User: My target is a transposase IS200-like domain-containing protein from Planctomycetota, possibly just one domain of it. What is the site like?

Target: MPPHRKTCTRFNDAGHAHSLTFSCFKCQVFLSRDRSRQWFVESIERALCKHRYHLWAYVVMPEHVHLLVRPTEDRYDISLFLQSMKTSVTRKAVGFAKREAPSFLTRMLDRQPNGEEHYRFSQRGGGYDRNITEPKTLWHEIDYIHANPVRRGLCERPEDWKWSSAADHADIRSGPLRIDFDSLPRTADG

Starting minibinder: MLSPSARRFYRALMDPATTEDELDALAANADDFFDALDDKAEELYESGGLDGPNLELFDEWFRRNFGPELEEFKYEFAALIARRIEQ

Modelled complex:
Amino acid sequence: MPPHRKTCTRFNDAGHAHSLTFSCFKCQVFLSRDRSRQWFVESIERALCKHRYHLWAYVVMPEHVHLLVRPTEDRYDISLFLQSMKTSVTRKAVGFAKREAPSFLTRMLDRQPNGEEHYRFSQRGGGYDRNITEPKTLWHEIDYIHANPVRRGLCERPEDWKWSSAADHADIRSGPLRIDFDSLPRTADG
Amino acid sequence: MLSPSARRFYRALMDPATTEDELDALAANADDFFDALDDKAEELYESGGLDGPNLELFDEWFRRNFGPELEEFKYEFAALIARRIEQ
């Protein structure tokens, strides 16, 4: 007769974690890249607080954001979380554009002496949501998120990118967003 | 023409007195605003940006979709879809 198996694993809760990737338009007319990334950081923090999510990993790339989050409540709506982030980032971008609108209009209407000024868009907006149900997949996803800047040639090591949780996970320094380490699943072979 | 909800959302977005919670509430029925933002950004990427002829087409498109009462915020919308142009 097979023995009774008593397994209580905290990694079964990883089935409620969400790996979210979404594009956000870079508003680079008159903007520094650090400014746009700071807008996203502030917007992510607000959305996490309002909608009550734990943040387990993140990276803010020049053209997209990748988050690993887990809702703290049984009922949640990922769409409302994402909408709050997009709205908040959009409002920050609007505030900046209103201060710079006369200058921006001049650039849009005037040609430079060398003849051309074009606005280019690097990536279409959109969202991606993947449920993560297994601890192995969770830790692989964290590594994947942190490797993004290295794959894009922005830095040599994941922890060198200011706008990610890599340094937090390596226990080197705190990034701009706090990671909820206490809620992260611990290894089941403890 | 964007929905009345999307136009109310955009007007609220332009008002610095609007709270974040008020914006969230209005955004719940403003999916077509965000769709228009994404679609116009993609279109301008494919057409080489927002310059001379494309600016005139953008002006007509904006007036048609947002109406005359939001015309004063046309270039704020353009700023949301613009990206840095290297020279």

Reply: It spans helices and neighbouring loops, mixing many arginines and lysines with hydrophobic patches. All structures and binding outcomes here are computed predictions, not measurements. Each mutant is compared with the parent, the best binder so far.

User: Binder Leu23 rests against target Thr87 and Arg91, while Asp24 pairs with target Arg46 and Lys50 and hydrogen-bonds to Ser84. What do Leu23 to His and Asp24 to Ser do to affinity?

Reply: They reduce predicted affinity, and no reliable pose emerges. Losing the salt bridges may matter, but the substitutions cannot be judged separately.

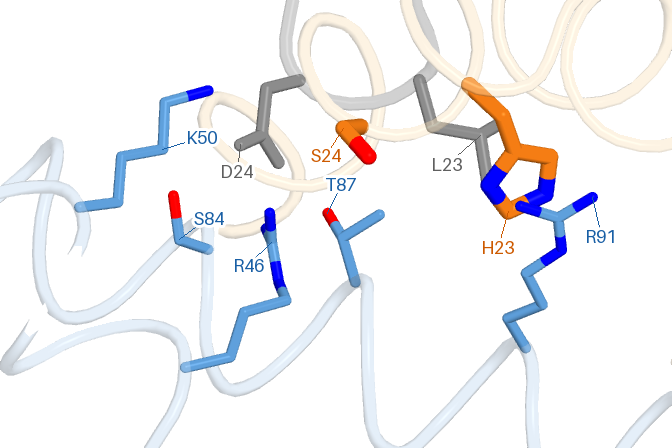
Leu23 to His and Asp24 to Ser on the parent's pose, with old side chains gray, new ones orange, and target Arg46, Lys50, Ser84, Thr87 and Arg91 blue. Throughout, dashed lines are the polar contacts of just the one model drawn; the text counts only contacts that most of the models share.

User: Binder Phe34 lies against target Lys86. Tell me plainly whether Phe34 to Leu helps or harms binding.

Reply: It harms predicted binding greatly. The binder's placement becomes uncertain; perhaps leucine cannot replace the ring's broad packing surface.

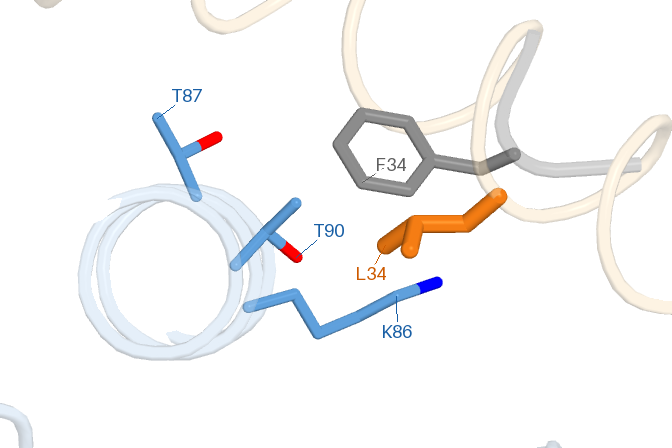
Phe34 to Leu on the parent's pose, near target Lys86, Thr87 and Thr90.

User: Binder Tyr45 touches target Phe121. How does Tyr45 to Val affect recognition?

Reply: Predicted recognition suffers, with no dependable pose. Valine is shorter and less suited to a helix, either of which could contribute.

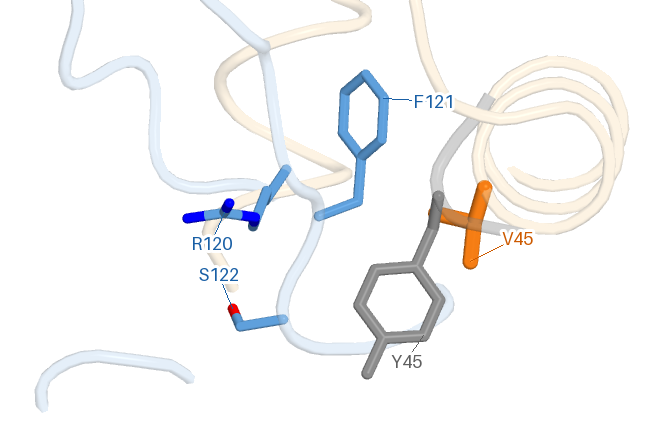
Tyr45 to Val on the parent's pose, near target Arg120 and Phe121.

User: Binder Thr18, in a loop, makes a backbone hydrogen bond to target Arg91. True or false: Thr18 to Trp would boost affinity.

Reply: False; predicted affinity falls sharply. The complex is too uncertain to read, but the bulky ring may distort the loop.

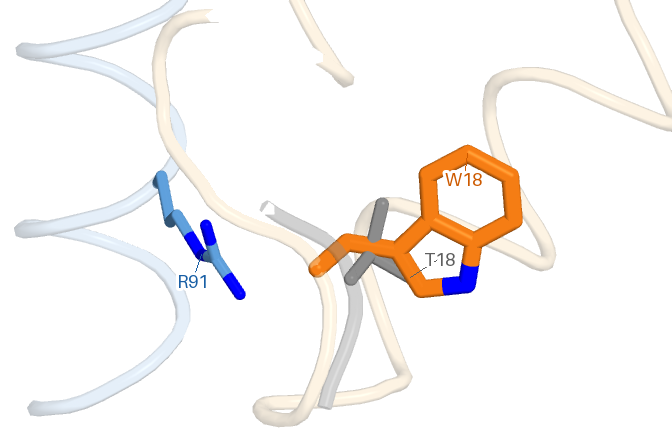
Thr18 to Trp on the parent's pose, beside target Arg91.

User: Binder Glu20 forms salt bridges with target Arg46 and Arg91, while Arg84 has no consistent partner. Would I regret ordering Glu20 to Asp with Arg84 to Met?

Reply: No, predicted binding improves, and this becomes the parent. The pose shifts, Asp20 keeps both bridges and adds a backbone hydrogen bond to target Arg46, and Met84 meets target Phe30. Either substitution could be responsible.

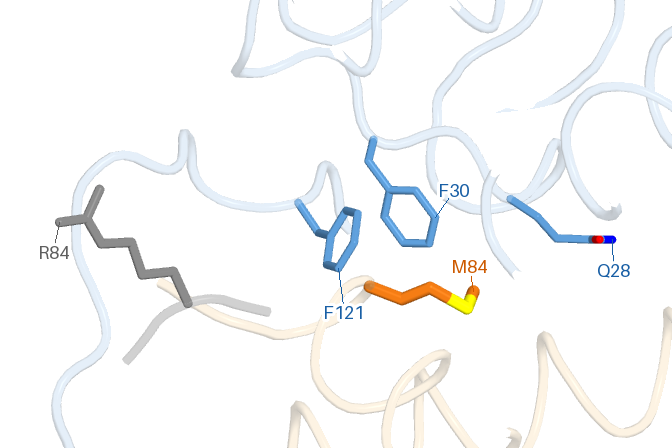
Arg84 to Met, near target Gln28, Phe30 and Phe121.

User: Binder Ala27 touches target Gln83 and Thr87; binder Arg83 touches target Phe96, close to the positive Arg33 and Arg35. What do Ala27 to Asn and Arg83 to His do to affinity?

Reply: They lower predicted affinity. Asn27 hydrogen-bonds to target Thr87 and the Gln83 backbone, and His83 to target Arg35. Contacts lost elsewhere, including binder Phe9 against target Thr87, may outweigh these gains.

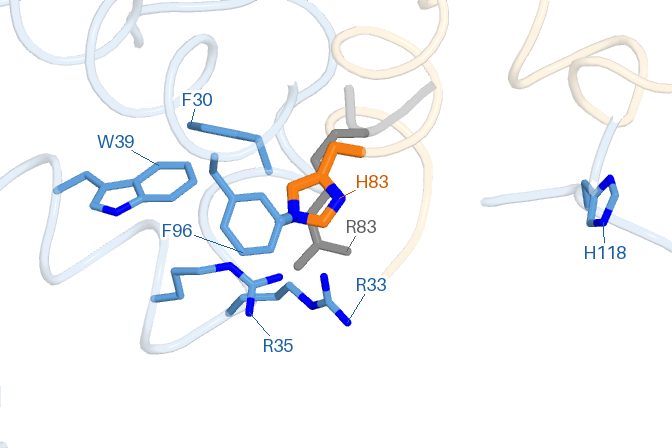
Arg83 to His, among target Arg33, Arg35, Trp39 and Phe96.

User: Binder Asp38 sits against target Lys26. Does Asp38 to Phe help or harm?

Reply: It harms modelled binding badly. The ring settles against target Phe25 instead, suggesting that an acid near the lysine is worth more than this hydrophobic contact.

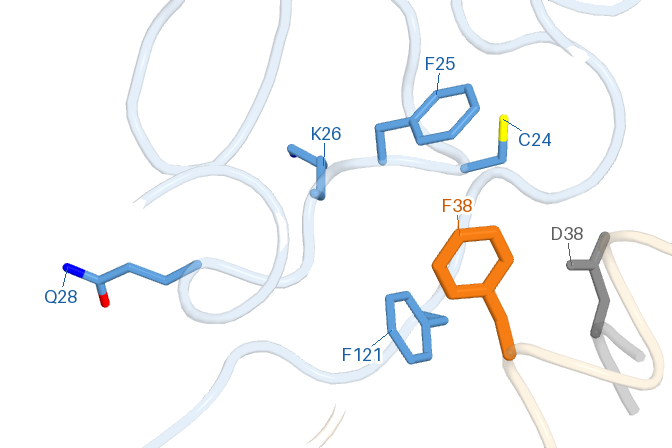
Asp38 to Phe, beside target Phe25 and Lys26.

User: Binder Leu13 contacts target Arg91 and Val94, while Glu86 has no steady partner. How do Leu13 to Val and Glu86 to Arg affect recognition?

Reply: Predicted recognition suffers greatly. Val13 keeps the same partners, while Arg86 lies near target Arg107. Charge repulsion is plausible, though valine's shorter reach may also count.

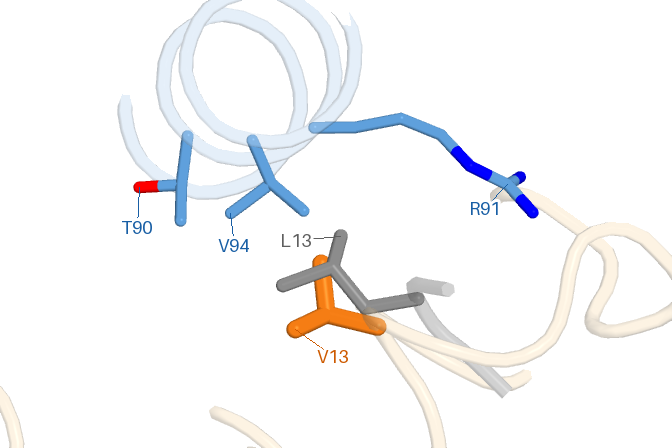
Leu13 to Val, near target Thr90, Arg91 and Val94.

User: Binder Tyr45 now only grazes target Arg120 and Phe121, and Glu76 leans on target Lys98. True or false: Tyr45 to Phe with Glu76 to Arg would boost affinity.

Reply: False; computed affinity drops steeply, leaving no trustworthy pose. Arginine beside the target lysine may be unfavorable, but the missing tyrosine hydroxyl could matter too.

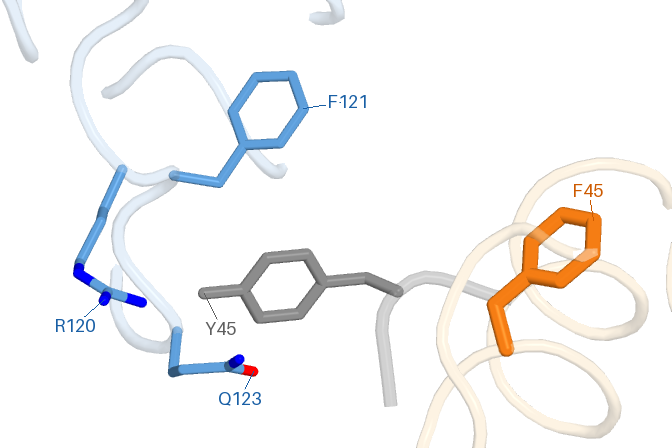
Tyr45 to Phe on the parent's pose, near target Arg120 and Phe121.

User: Binder Asp21 pairs with target Arg46 and Lys50, while Gly52 makes no lasting contact. Would I regret Asp21 to Gln with Gly52 to Glu?

Reply: Probably; predicted binding gets worse. Gln21 loses both salt bridges, and Glu52 merely brushes target Met108, which is probably poor compensation.

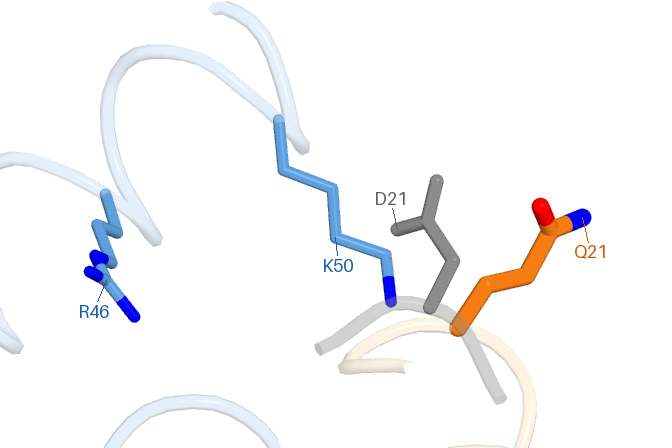
Asp21 to Gln, beside target Arg46 and Lys50.

User: Binder Met14 touches target Val94 and makes a backbone hydrogen bond to Lys98; binder Ile85 has no regular partner. What do Met14 to Asp and Ile85 to Arg do to affinity?

Reply: They reduce predicted affinity. Asp14 gains a salt bridge to target Lys98 but leaves Val94, and Arg85 skims target Glu116 and Glu117. These contacts do not clearly explain the decline.

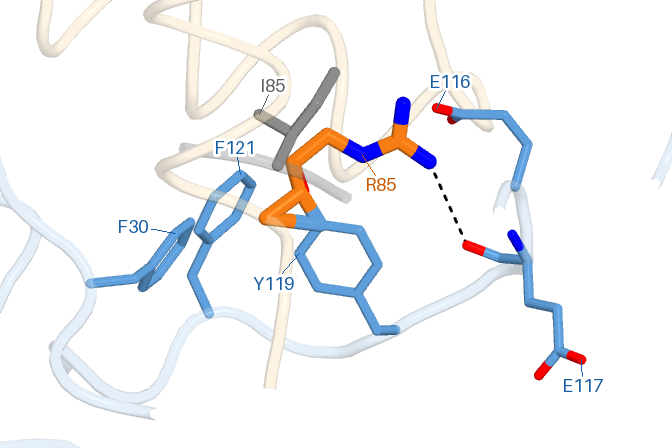
Ile85 to Arg, near target Glu116, Glu117 and Tyr119.

User: Binder Tyr75 rests on target Leu105. Tell me whether Tyr75 to Asp helps or harms.

Reply: It helps predicted binding and is carried forward. Asp75 only grazes target Phe104, but binder Tyr45 now reaches target Cys27 and Val29, and binder Glu86 reaches target Arg33. The benefit may come from those indirect gains, or from extra negative charge near a positive surface.

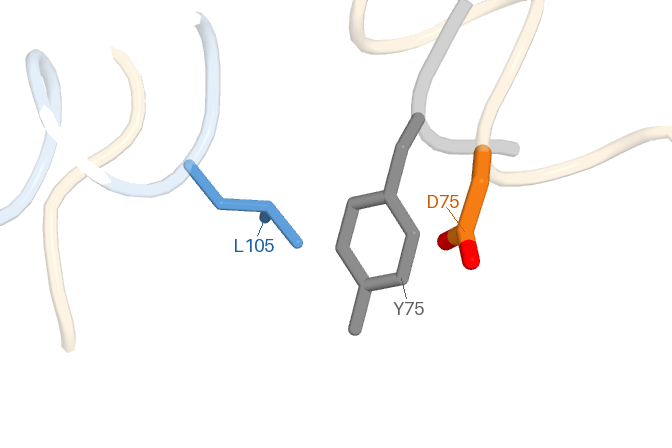
Tyr75 to Asp, beside target Leu105.

User: Binder Met14 still contacts target Val94 and Lys98, while Arg83 touches target Phe96 near Arg35 and Arg107. How do Met14 to Arg and Arg83 to Asp affect recognition?

Reply: Predicted recognition improves, making this the parent. Asp83 keeps target Phe96 and forms salt bridges with Arg33 and Arg35. Binder Arg14 retains the backbone bond to target Lys98 despite their like charges. Turning repulsion into attraction at position 83 is a plausible reason, though neither substitution is tested alone.

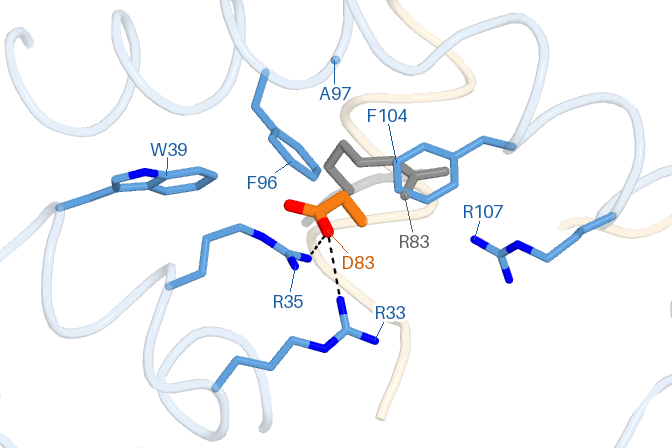
Arg83 to Asp, among target Arg33, Arg35, Phe96 and Arg107.

User: Binder Leu13 now touches target Thr90 and Arg91, and Phe34 touches target Lys86 and Thr90. True or false: Leu13 to Val with Phe34 to Ile would boost affinity.

Reply: False; predicted affinity goes down a long way. Both keep their partners, with Val13 adding target Val94 and Ile34 adding target Phe25, but some packing elsewhere disappears. These beta-branched side chains may fit their helices less well.

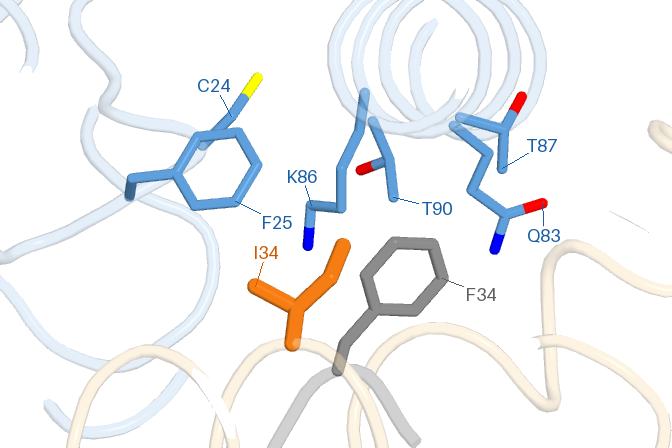
Phe34 to Ile, near target Phe25, Lys86 and Thr90.

User: Binder Glu76 contacts target Lys98, while Glu86 pairs with target Arg107 and makes a backbone hydrogen bond to Arg33. Would I regret ordering Glu76 to Lys with Glu86 to Arg?

Reply: Probably; predicted binding gets much worse, and no credible pose remains. Both substitutions put positive charge where the target is already positive, so repulsion seems likely.

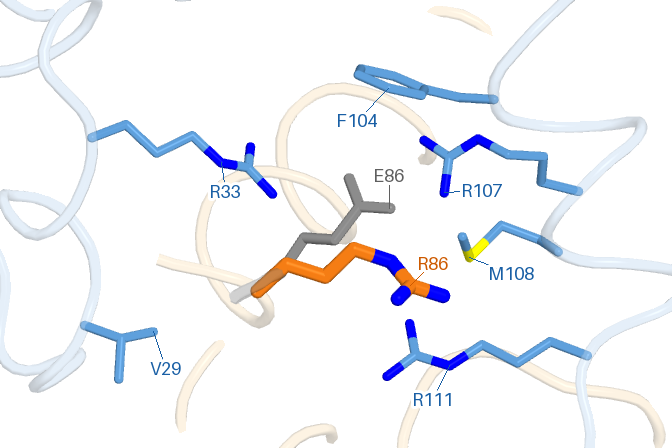
Glu86 to Arg on the parent's pose, near target Arg33 and Arg107.

User: Which design is best overall, and what does this target want?

Reply: The best carries Met14 to Arg, Glu20 to Asp, Tyr75 to Asp, Arg83 to Asp and Arg84 to Met, and its predicted binding is far better than the starting design's.

Its sequence: MLSPSARRFYRALRDPATTDDELDALAANADDFFDALDDKAEELYESGGLDGPNLELFDEWFRRNFGPELEEFKDEFAALIADMIEQ

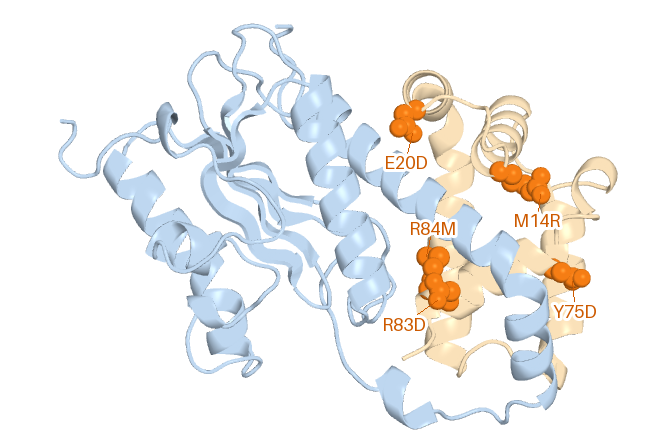
The whole final complex, with the target pale blue, the binder pale orange and the substituted side chains as orange spheres.

The predictions favor acidic side chains facing the target's positive patches. Binder Asp20, Asp21 and Asp24 engage the target's Arg46, Lys50 and Arg91 group, and binder Asp38, Asp39 and Glu42 surround target Lys26. Binder Glu76, Asp83 and Glu86 meet target Lys98, the Arg33 and Arg35 pair, and Arg107, respectively.

Between these, they favor hydrophobic or aromatic packing from binder Leu13, Leu23, Phe34, Tyr45 and Met84. Single substitutions support keeping Thr18, Phe34, Asp38, Tyr45 and Asp75; the other preferences rest on paired substitutions or contacts alone.

They disfavor smaller aliphatic residues at binder positions 34 and 45, bulky rings at 18 and 38, and probably positive charge at 76 and 86. An added contact is not enough by itself, since several mutants gain one and still lose predicted affinity.